Antibody design against a cyanobacterial signal peptidase II

The target is signal peptidase II from Cyanophyceae, possibly a single domain of it: MSFFSSEKLDKIISDRRLKLEKERQLILKKTQKWLDKYASDYGIKKAYIFGSVTYPNKFHQDSDVDLAVEEINPEKHFLAISLLSTYLEREVDIIKLNQCHFANRICEKGILWMKTP

The starting antibody Fv has heavy (H:) and light (L:) chains, each numbered sequentially, while target residues go unprefixed: VH: DVQLQESGPSLVKPSQTLSLTCSVTGDSKTNFVLSWIRKFPGNRLEYMGFVYPDDGTTYNPSLKSRISITRDTSKNQYYLDLNSVTTEDTATYYCANFDHIYWGQGTLVTVSA VL: DIVLTQSPATLSVTPGNSVSLSCRASQSIGNLVHWYQQKSHESPRLLIKYASESDSGIPSRFSGSGSGTDFTLSINSVETEDFGMYFCQQAKKHIFTFGGGTKLEIK

A model of the two together, with the target as the first chain:
């Protein structure tokens, strides 16, 4: 026999939402840390983080992380994807803005990262 | 060019800690991402984990409670510690750089009573 | 985890003939697959990166193709030095995984 009350069920749901939101914020910070530390090795000077990681309560356990970049060294593009994926422990994609049909929306809605001079 | 070489014991008893060293020589960057990979009897390969230039690590979830990967930049050495080994940890252990151009020669570690 | 299924498990070939080795991914990995050769008592050797790009110094008889979930390593005119294990590895999603390998042996 289960002793669930509506208060216990509400708490379980709330705790799960809080845990996922904390994870979203952590992953967003790790993505920015990766860019701060490594972006210049790949020729990235300006990037936008976009997708569910940028919206409160939209991020799930298995959500990917997406970057849009103005430039990236083409010889290192796929290496950057692989490295960032292991660093964030999740699927990652890195796209070029000039090859993207929705670049304007990314620039409008995404979280900007720029290399500090 | 960069050369990698694993060193450590070839025989470890169950419940002990397996400790290996990867020595890096040649013209390598201090921002080297290094991985440990093992090959079991029967030819199954498994990534164990990575250590990044900022000393951050990413571990295989199946090993996360037992594994530690560290480095000493002054000696240009990388270390693998695997705690509480069993006979199922018998494997050839390799170090390799992230993009896998450079591999060590591998070292067979047997876990046996 | 992304599972890579390699087939066949063993491939016997007469030198001079050509072969193809298959690697199938459990989900799309774009072109983020690498192929390795491992001969007996040696470390793995990167042959093909990103599905189709030969690594430096790899003989031209080795080539790779495919995208998404289905990938192929081709060896044109197999030589006796080519026998050993061949592994595919995905580099799209943490944790990176290897296929179970194909053993290439001389008929």
């Amino acid at each position: 026999m289960s002793f669930f009350s509506s208060e216990k069920l509400d708490k379980i749901i709330s705790d799960r939402r809080l845990k996922l939101e904390k994870e979203r914020q952590l992953i967003l910070k790790k993505t920015q840390k990766w860019l701060d530390k490594y972006a210049s090795d790949y020729g990235i000077k300006k990037a936008y983080i976009f997708g569910s990681v940028t919206y409160p309560n939209k991020f799930h356990q298995d959500s990917d992380v997406d970057l849009a970049v103005e430039e990236i060294n083409p010889e290192k593009h796929f290496l950057a994807i692989s490295l960032l994926s292991t660093y964030l422990e999740r699927e990652v994609d890195i796209i070029k803005l000039n090859q993207c049909h929705f670049a304007n929306r990314i620039c409008e809605k995404g979280i900007l990262w720029m290399k500090t001079p | 060019d960069v050369q990698l070489q694993e060193s450590g014991p070839s025989l470890v008893k169950p419940s002990q800690t397996l400790s290996l060293t990867c020595s890096v020589t040649g013209d390598s960057k201090t921002n080297f991402v290094l991985s440990w990979i093992r090959k079991f009897p029967g030819n199954r390969l498994e990534y164990m984990g990575f250590v990044y230039p900022d000393d951050g690590t990413t571990y295989n979830p199946s090993l996360k409670s037992r594994i530690s990967i560290t480095r000493d930049t002054s000696k240009n050495q990388y270390y693998l510690d695997l705690n509480s080994v069993t006979t199922e940890d018998t494997a050839t252990y390799y170090c390799a750089n992230f993009d896998h151009i450079y591999w060590g020669q591998g070292t067979l570690v047997t876990v046996s009573a | 985890d992304i599972v890579l299924t390699q087939s066949p498990a063993t491939l016997s070939v007469t030198p001079g003939n050509s072969v193809s080795l298959s690697c199938r991914a459990s989900q799309s990995i774009g072109n983020l697959v690498h192929w390795y050769q491992q001969k007996s008592h040696e470390s793995p050797r990167l042959l093909i990166k990103y599905a189709s790009e030969s690594d430096s110094g790899i003989p031209s008889r080795f080539s790779g193709s495919g995208s998404g979930t289905d990938f192929t390593l081709s060896i044109n005119s197999v030589e006796t030095e080519d026998f050993g294990m061949y592994f595919c590895q995905q580099a799209k999603k943490h944790i990176f995984t290897f296929g179970g390998g194909t053993k290439l042996e001389i008929k």

Every structure and binding change here is a computer prediction, not a measurement.

What happens if we begin with L:Ser28Ile/L:Phe96Tyr, in CDR-L1 and CDR-L3? The design ranks far worse, with no reliable pose. L:Ser28 has no lasting target contact in the starting design, while L:Phe96 rests against Ser82 and Thr86. An added hydroxyl may fit poorly there, but the paired mutations cannot be judged separately.

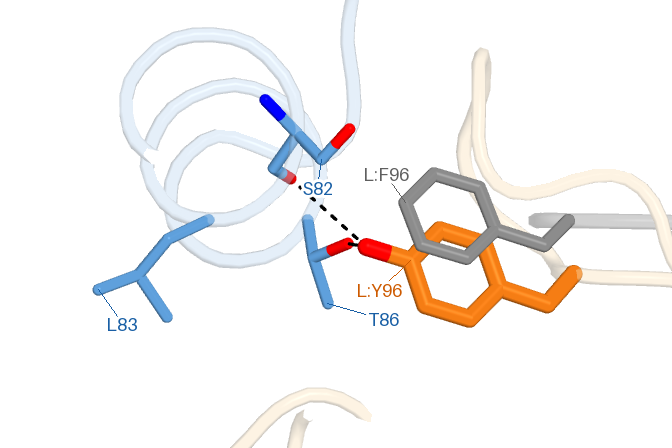
L:Phe96Tyr beside Ser82, Leu83 and Thr86, with the old side chain gray, the new one orange and target residues blue. Only one of the repeated predictions is pictured each time, with dashes for its possible hydrogen bonds; the text goes by what most predictions agree on, which may be fewer bonds.

How does H:Tyr52Arg fare in CDR-H2? It is computed to be strongly unfavorable, and the complex becomes uncertain. The tyrosine lies against Leu83 and Tyr87, a largely nonpolar patch that probably suits an aromatic ring better than a flexible, charged chain.

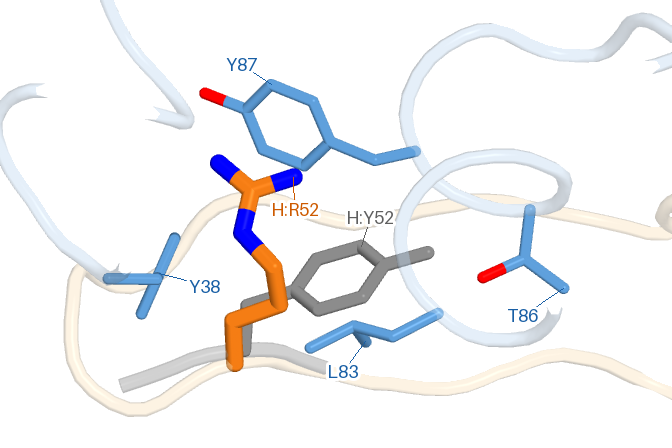
H:Tyr52Arg overlaid on the baseline pose, near Tyr38, Leu83, Thr86 and Tyr87.

And H:Phe98Leu, in CDR-H3? This too ranks far worse, leaving no dependable model of the complex. The phenylalanine spans Leu79, Ser82, Leu83 and Thr86 along a target helix. Leucine is hydrophobic but smaller, and in this baseline it may cover too little of that surface.

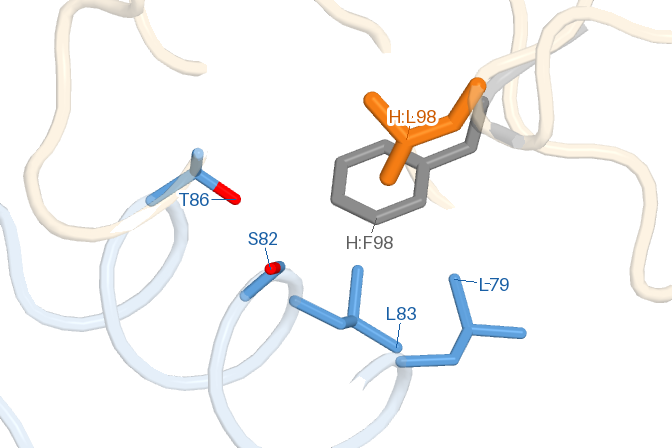
H:Phe98Leu overlaid on the baseline pose, near Leu79, Ser82, Leu83 and Thr86.

What does H:Tyr59Phe do in CDR-H2? The modelled interface improves, and this becomes the baseline. The tyrosine has no steady contact, and the phenylalanine only grazes Glu89, but neighboring H:Thr58 now meets Tyr87. Removing the hydroxyl may let the loop settle differently, since direct contact explains little.

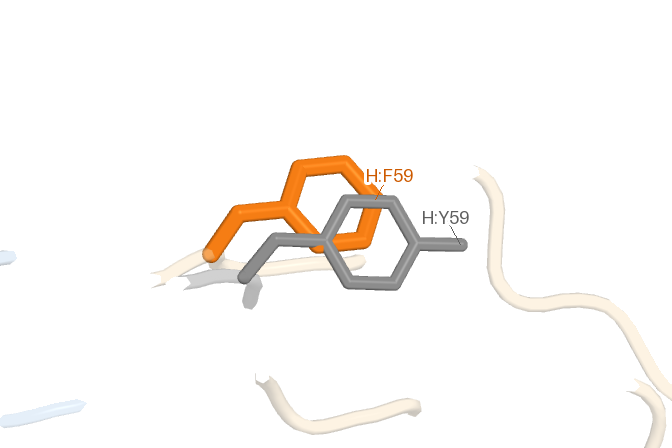
H:Tyr59Phe, with no target residue close enough to be drawn.

Staying in that loop, what about H:Gly56Leu? It ranks better and is carried forward. Glycine makes no persistent contact, whereas leucine reaches Lys30 and Tyr87, and H:Asp54 also comes up against Tyr87. The likely benefit is hydrophobic contact with the tyrosine ring and the carbon stem of the lysine.

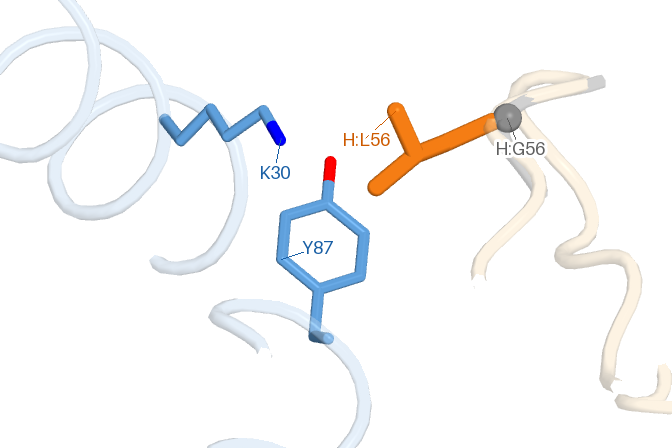
H:Gly56Leu with Lys30 and Tyr87.

What follows from L:Leu32Asp in CDR-L1? The modelled interface deteriorates sharply. Leucine's contact with Phe78 gives way to a hydrogen bond from aspartate to Ser82. H:Thr58 gains contact with Thr86, but H:Tyr52 loses its bond to the Thr86 backbone, and L:Lys92 its backbone bond to Ser85. A new hydrogen bond apparently cannot pay for placing a charge beside a hydrophobic patch.

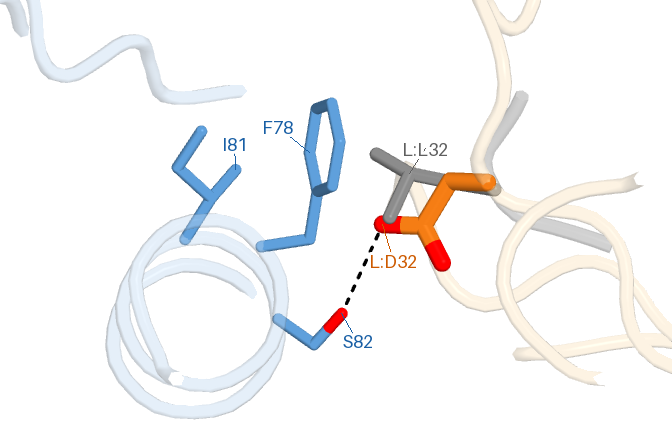
L:Leu32Asp with Phe78, Ile81 and Ser82.

Where does L:Lys92Thr, in CDR-L3, take us? It ranks far worse, and no convincing pose emerges. The lysine bonds to Ser85 through its backbone and lies along Glu91. Threonine could in principle keep the backbone bond, so the loss of length or positive charge beside the glutamate is a plausible cause.

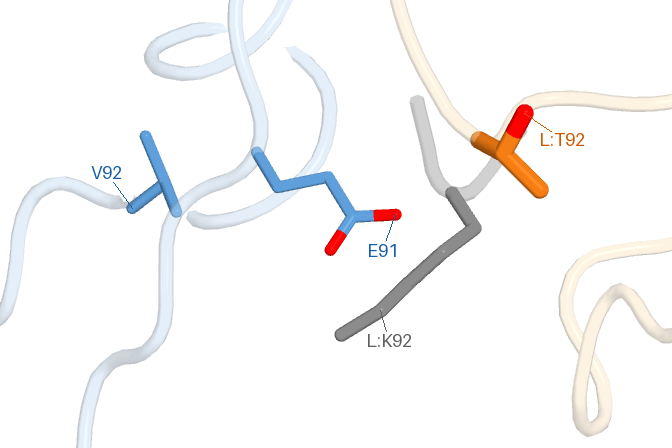
L:Lys92Thr with Glu91 and Val92.

What if two side chains shrink together, as in H:Leu56Val/L:His94Ser? The pair is computed to be unfavorable. Valine keeps Tyr87 but no longer reaches Lys30. In CDR-L3, serine retains the backbone bond to Ser85 and contact with Thr86, but gives up histidine's hydrogen bond to Thr86 and its contact with Glu89. Nearby, H:Asp54 gains bonds to Tyr38 while losing its packing against Lys33, and H:Tyr52 swaps a bond to the Thr86 backbone for one to Leu83. Shorter reach at either mutated site could explain the decline.

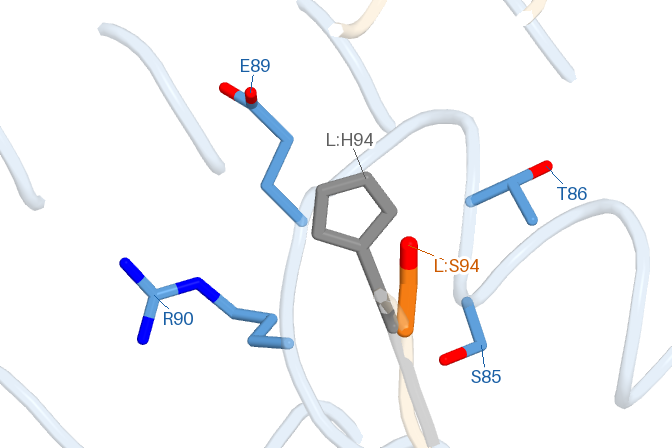
L:His94Ser with Ser85, Thr86, Glu89 and Arg90.

How about H:Asp54Tyr/L:Lys92His? The design ranks far worse and cannot be placed reliably on the target. In the baseline, the CDR-H2 aspartate forms a salt bridge with Lys33 and a hydrogen bond with Tyr87, while L:Lys92 contacts Ser85 and Glu91. Both mutations replace a charge that complements the target with a ring, and either could be responsible.

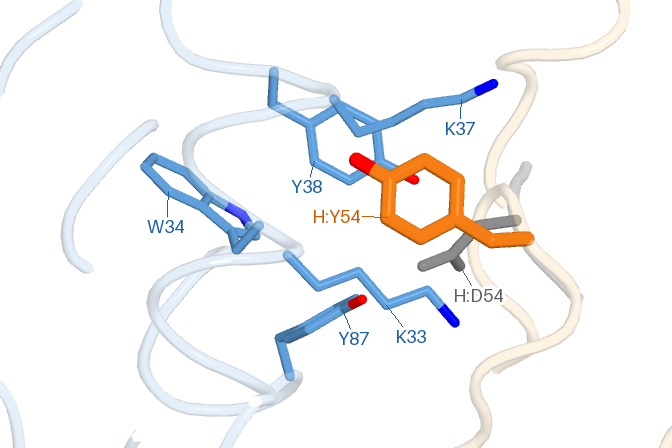
H:Asp54Tyr overlaid on the baseline pose, near Lys33, Trp34, Lys37, Tyr38 and Tyr87.

What do we get from H:Phe98Leu/L:Asn31Val? The modelled interface improves, and both mutations join the baseline. H:Leu98 holds only Leu83, letting go of Leu79, Ser82 and Thr86. In CDR-L1, valine keeps asparagine's contact with Phe78, offering the ring a nonpolar partner. H:Asp54 gains hydrogen bonds to Tyr38, H:Tyr52 trades packing against Leu83 for a bond to its backbone, and L:His94 loses its bond to Thr86.

Recall that H:Phe98Leu alone ranked far worse. The valine may compensate, but the baseline has also acquired H:Phe59 and H:Leu56 since then, so no single mutation earns the credit. The same substitution can fare differently in different company.

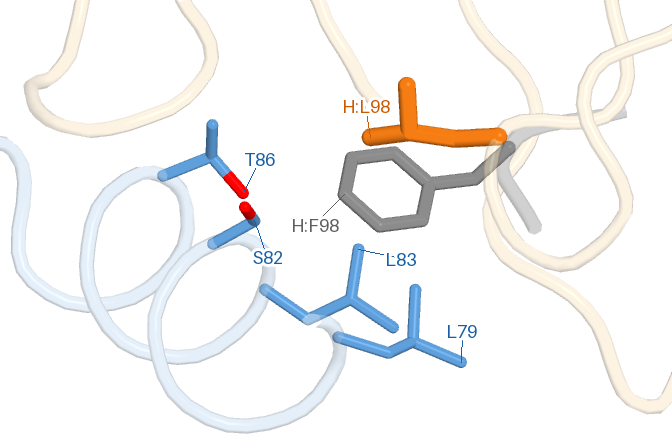
H:Phe98Leu with Leu79, Ser82, Leu83 and Thr86.

What is the effect of H:Thr58Leu/L:Tyr50Gly? It is computed to be strongly unfavorable. Leucine touches Thr86 and Glu89, but lacks threonine's hydrogen bond to the Thr86 backbone and its contact with Tyr87. In CDR-L2, tyrosine lies against Phe78 and bonds to the Leu79 backbone, whereas glycine merely brushes Phe78. H:Asp54 also loses hold of Tyr38. New contacts appear, H:Asn31 with Tyr38, H:Ile101 with Leu79 and L:Lys49 with the Glu75 backbone, but they seem a poor exchange. The cost cannot be divided between the two mutations.

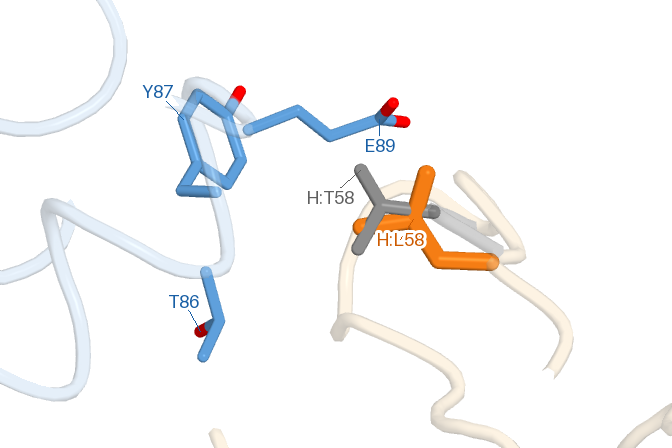
H:Thr58Leu with Thr86, Tyr87 and Glu89.

How does L:Ala91Ile do in CDR-L3? It ranks worse. Isoleucine keeps alanine's backbone bond to Ser82 and adds packing against it, yet H:Val33 loses contact with Leu83, H:Asp54 its packing with Tyr87, and L:Leu32 its contact with Ile81. The bulkier residue may act as a wedge, gaining locally while loosening the fit elsewhere.

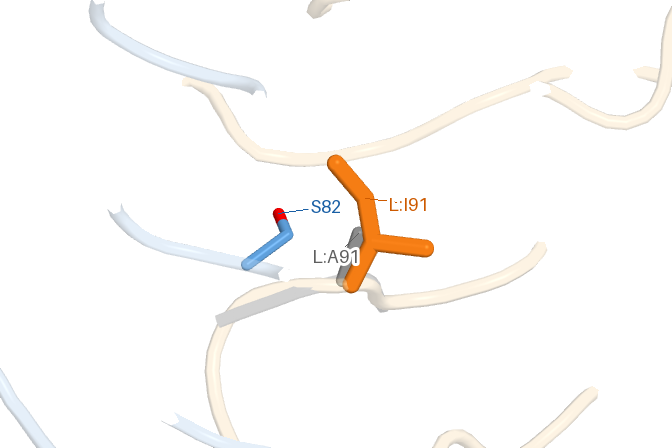
L:Ala91Ile with Ser82.

What happens with H:Asp54His? The modelled interface deteriorates severely, leaving no trustworthy pose. By now the aspartate pairs with Lys33, touches Lys37 and hydrogen bonds to Tyr38 and Tyr87. Histidine, like the tyrosine tried earlier, is larger and lacks the negative charge. This mutation comes alone, which strengthens the inference that the site prefers a compact acid.

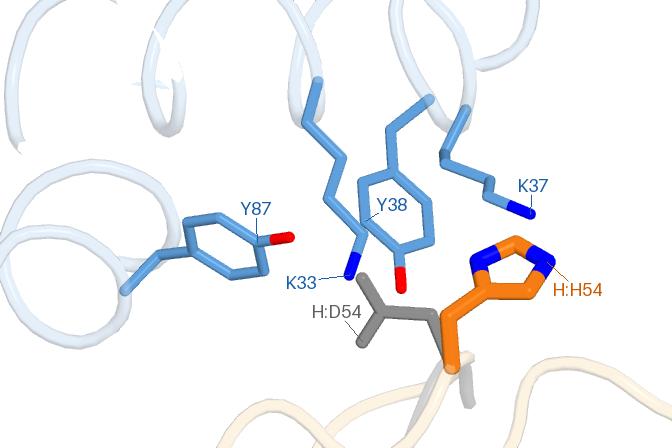
H:Asp54His overlaid on the baseline pose, near Lys33, Lys37, Tyr38 and Tyr87.

And next door, H:Pro53Asp? The design ranks far worse, with its placement unresolved. Proline sits against Tyr38 and restricts the loop's backbone. Aspartate probably sacrifices both that nonpolar contact and that rigidity, while putting another negative charge beside H:Asp54.

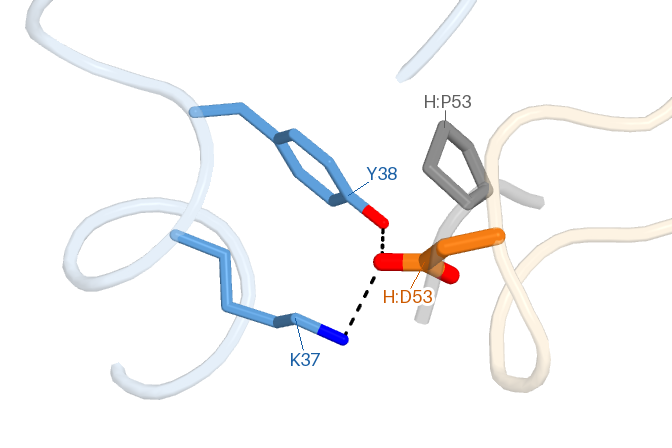
H:Pro53Asp with Lys37 and Tyr38.

What comes of H:Tyr52Ile? It is computed to be highly unfavorable, and again no firm pose results. The baseline tyrosine nestles against Thr86 and Tyr87, with hydrogen bonds to Thr86 and to the backbone of Leu83 and Tyr87. Since charged arginine and nonpolar isoleucine both rank far worse, the site seems to call for tyrosine's combination of flat ring and hydroxyl.

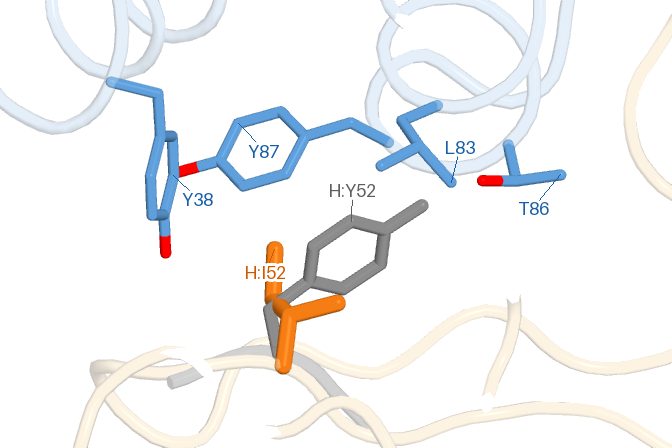
H:Tyr52Ile overlaid on the baseline pose, near Tyr38, Leu83, Thr86 and Tyr87.

What about L:Gln27His, in CDR-L1? It ranks about the same, and the baseline stays. Glutamine's hydrogen bond to Glu91 disappears, and histidine finds no stable replacement. That bond seems to contribute little, perhaps because water can satisfy the same groups.

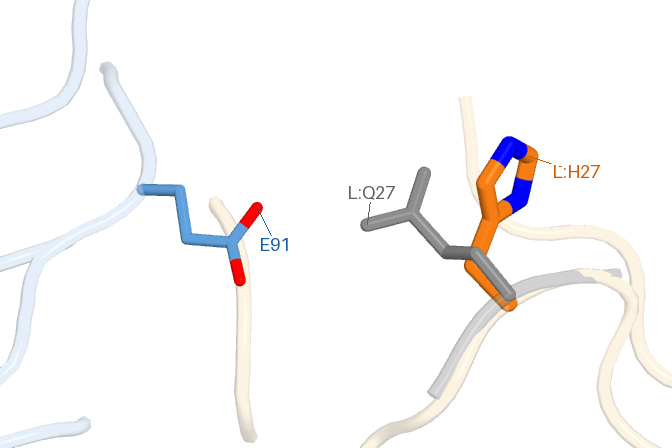
L:Gln27His with Glu91.

The best design therefore carries H:Gly56Leu/H:Tyr59Phe/H:Phe98Leu/L:Asn31Val. It ranks far better than the start and has a confidently predicted interface: VH: DVQLQESGPSLVKPSQTLSLTCSVTGDSKTNFVLSWIRKFPGNRLEYMGFVYPDDLTTFNPSLKSRISITRDTSKNQYYLDLNSVTTEDTATYYCANLDHIYWGQGTLVTVSA VL: DIVLTQSPATLSVTPGNSVSLSCRASQSIGVLVHWYQQKSHESPRLLIKYASESDSGIPSRFSGSGSGTDFTLSINSVETEDFGMYFCQQAKKHIFTFGGGTKLEIK

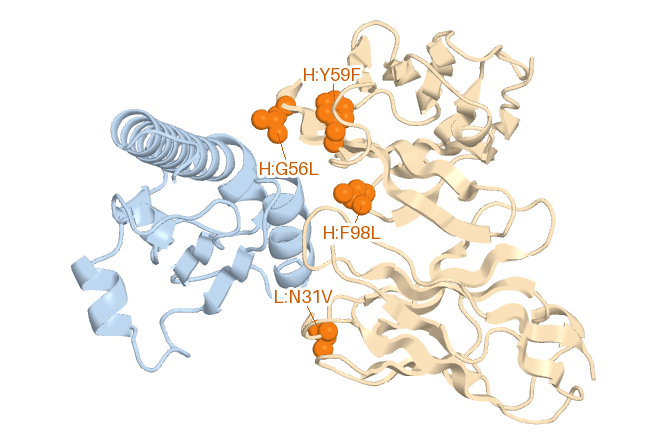
The whole final complex, with the target pale blue, the binder pale orange and side chains that differ from the start as orange spheres.

So what does this target want? The predictions favor a binder that covers the helical surface from Phe78 to Tyr87, with complementary charges on either side. CDR-H2 carries much of the interface: tyrosine at H:52 against Thr86 and Tyr87, proline at H:53 against Tyr38, aspartate at H:54 for Lys33 and the target tyrosines, and leucine at H:56 to reach Lys30 and Tyr87. Phenylalanine at H:59 appears to help indirectly, and leucine at H:98 serves against Leu83 only in the later combination.

On the light chain, the models favor a nonpolar residue at L:32 beside Phe78, a small one at L:91 by Ser82, and lysine at L:92, which forms a salt bridge with Glu91 in the final design. H:Thr58, L:Val31, L:Tyr50, L:His94 and L:Phe96 are sensible to keep, though they were changed only in pairs, while L:27 tolerates histidine.

The predictions argue against a charge beside Phe78, extra bulk at L:91, and replacing H:Tyr52, H:Pro53, H:Asp54 or L:Lys92. They also discourage judging a mutation by its new contact alone, because what it disturbs elsewhere can matter more.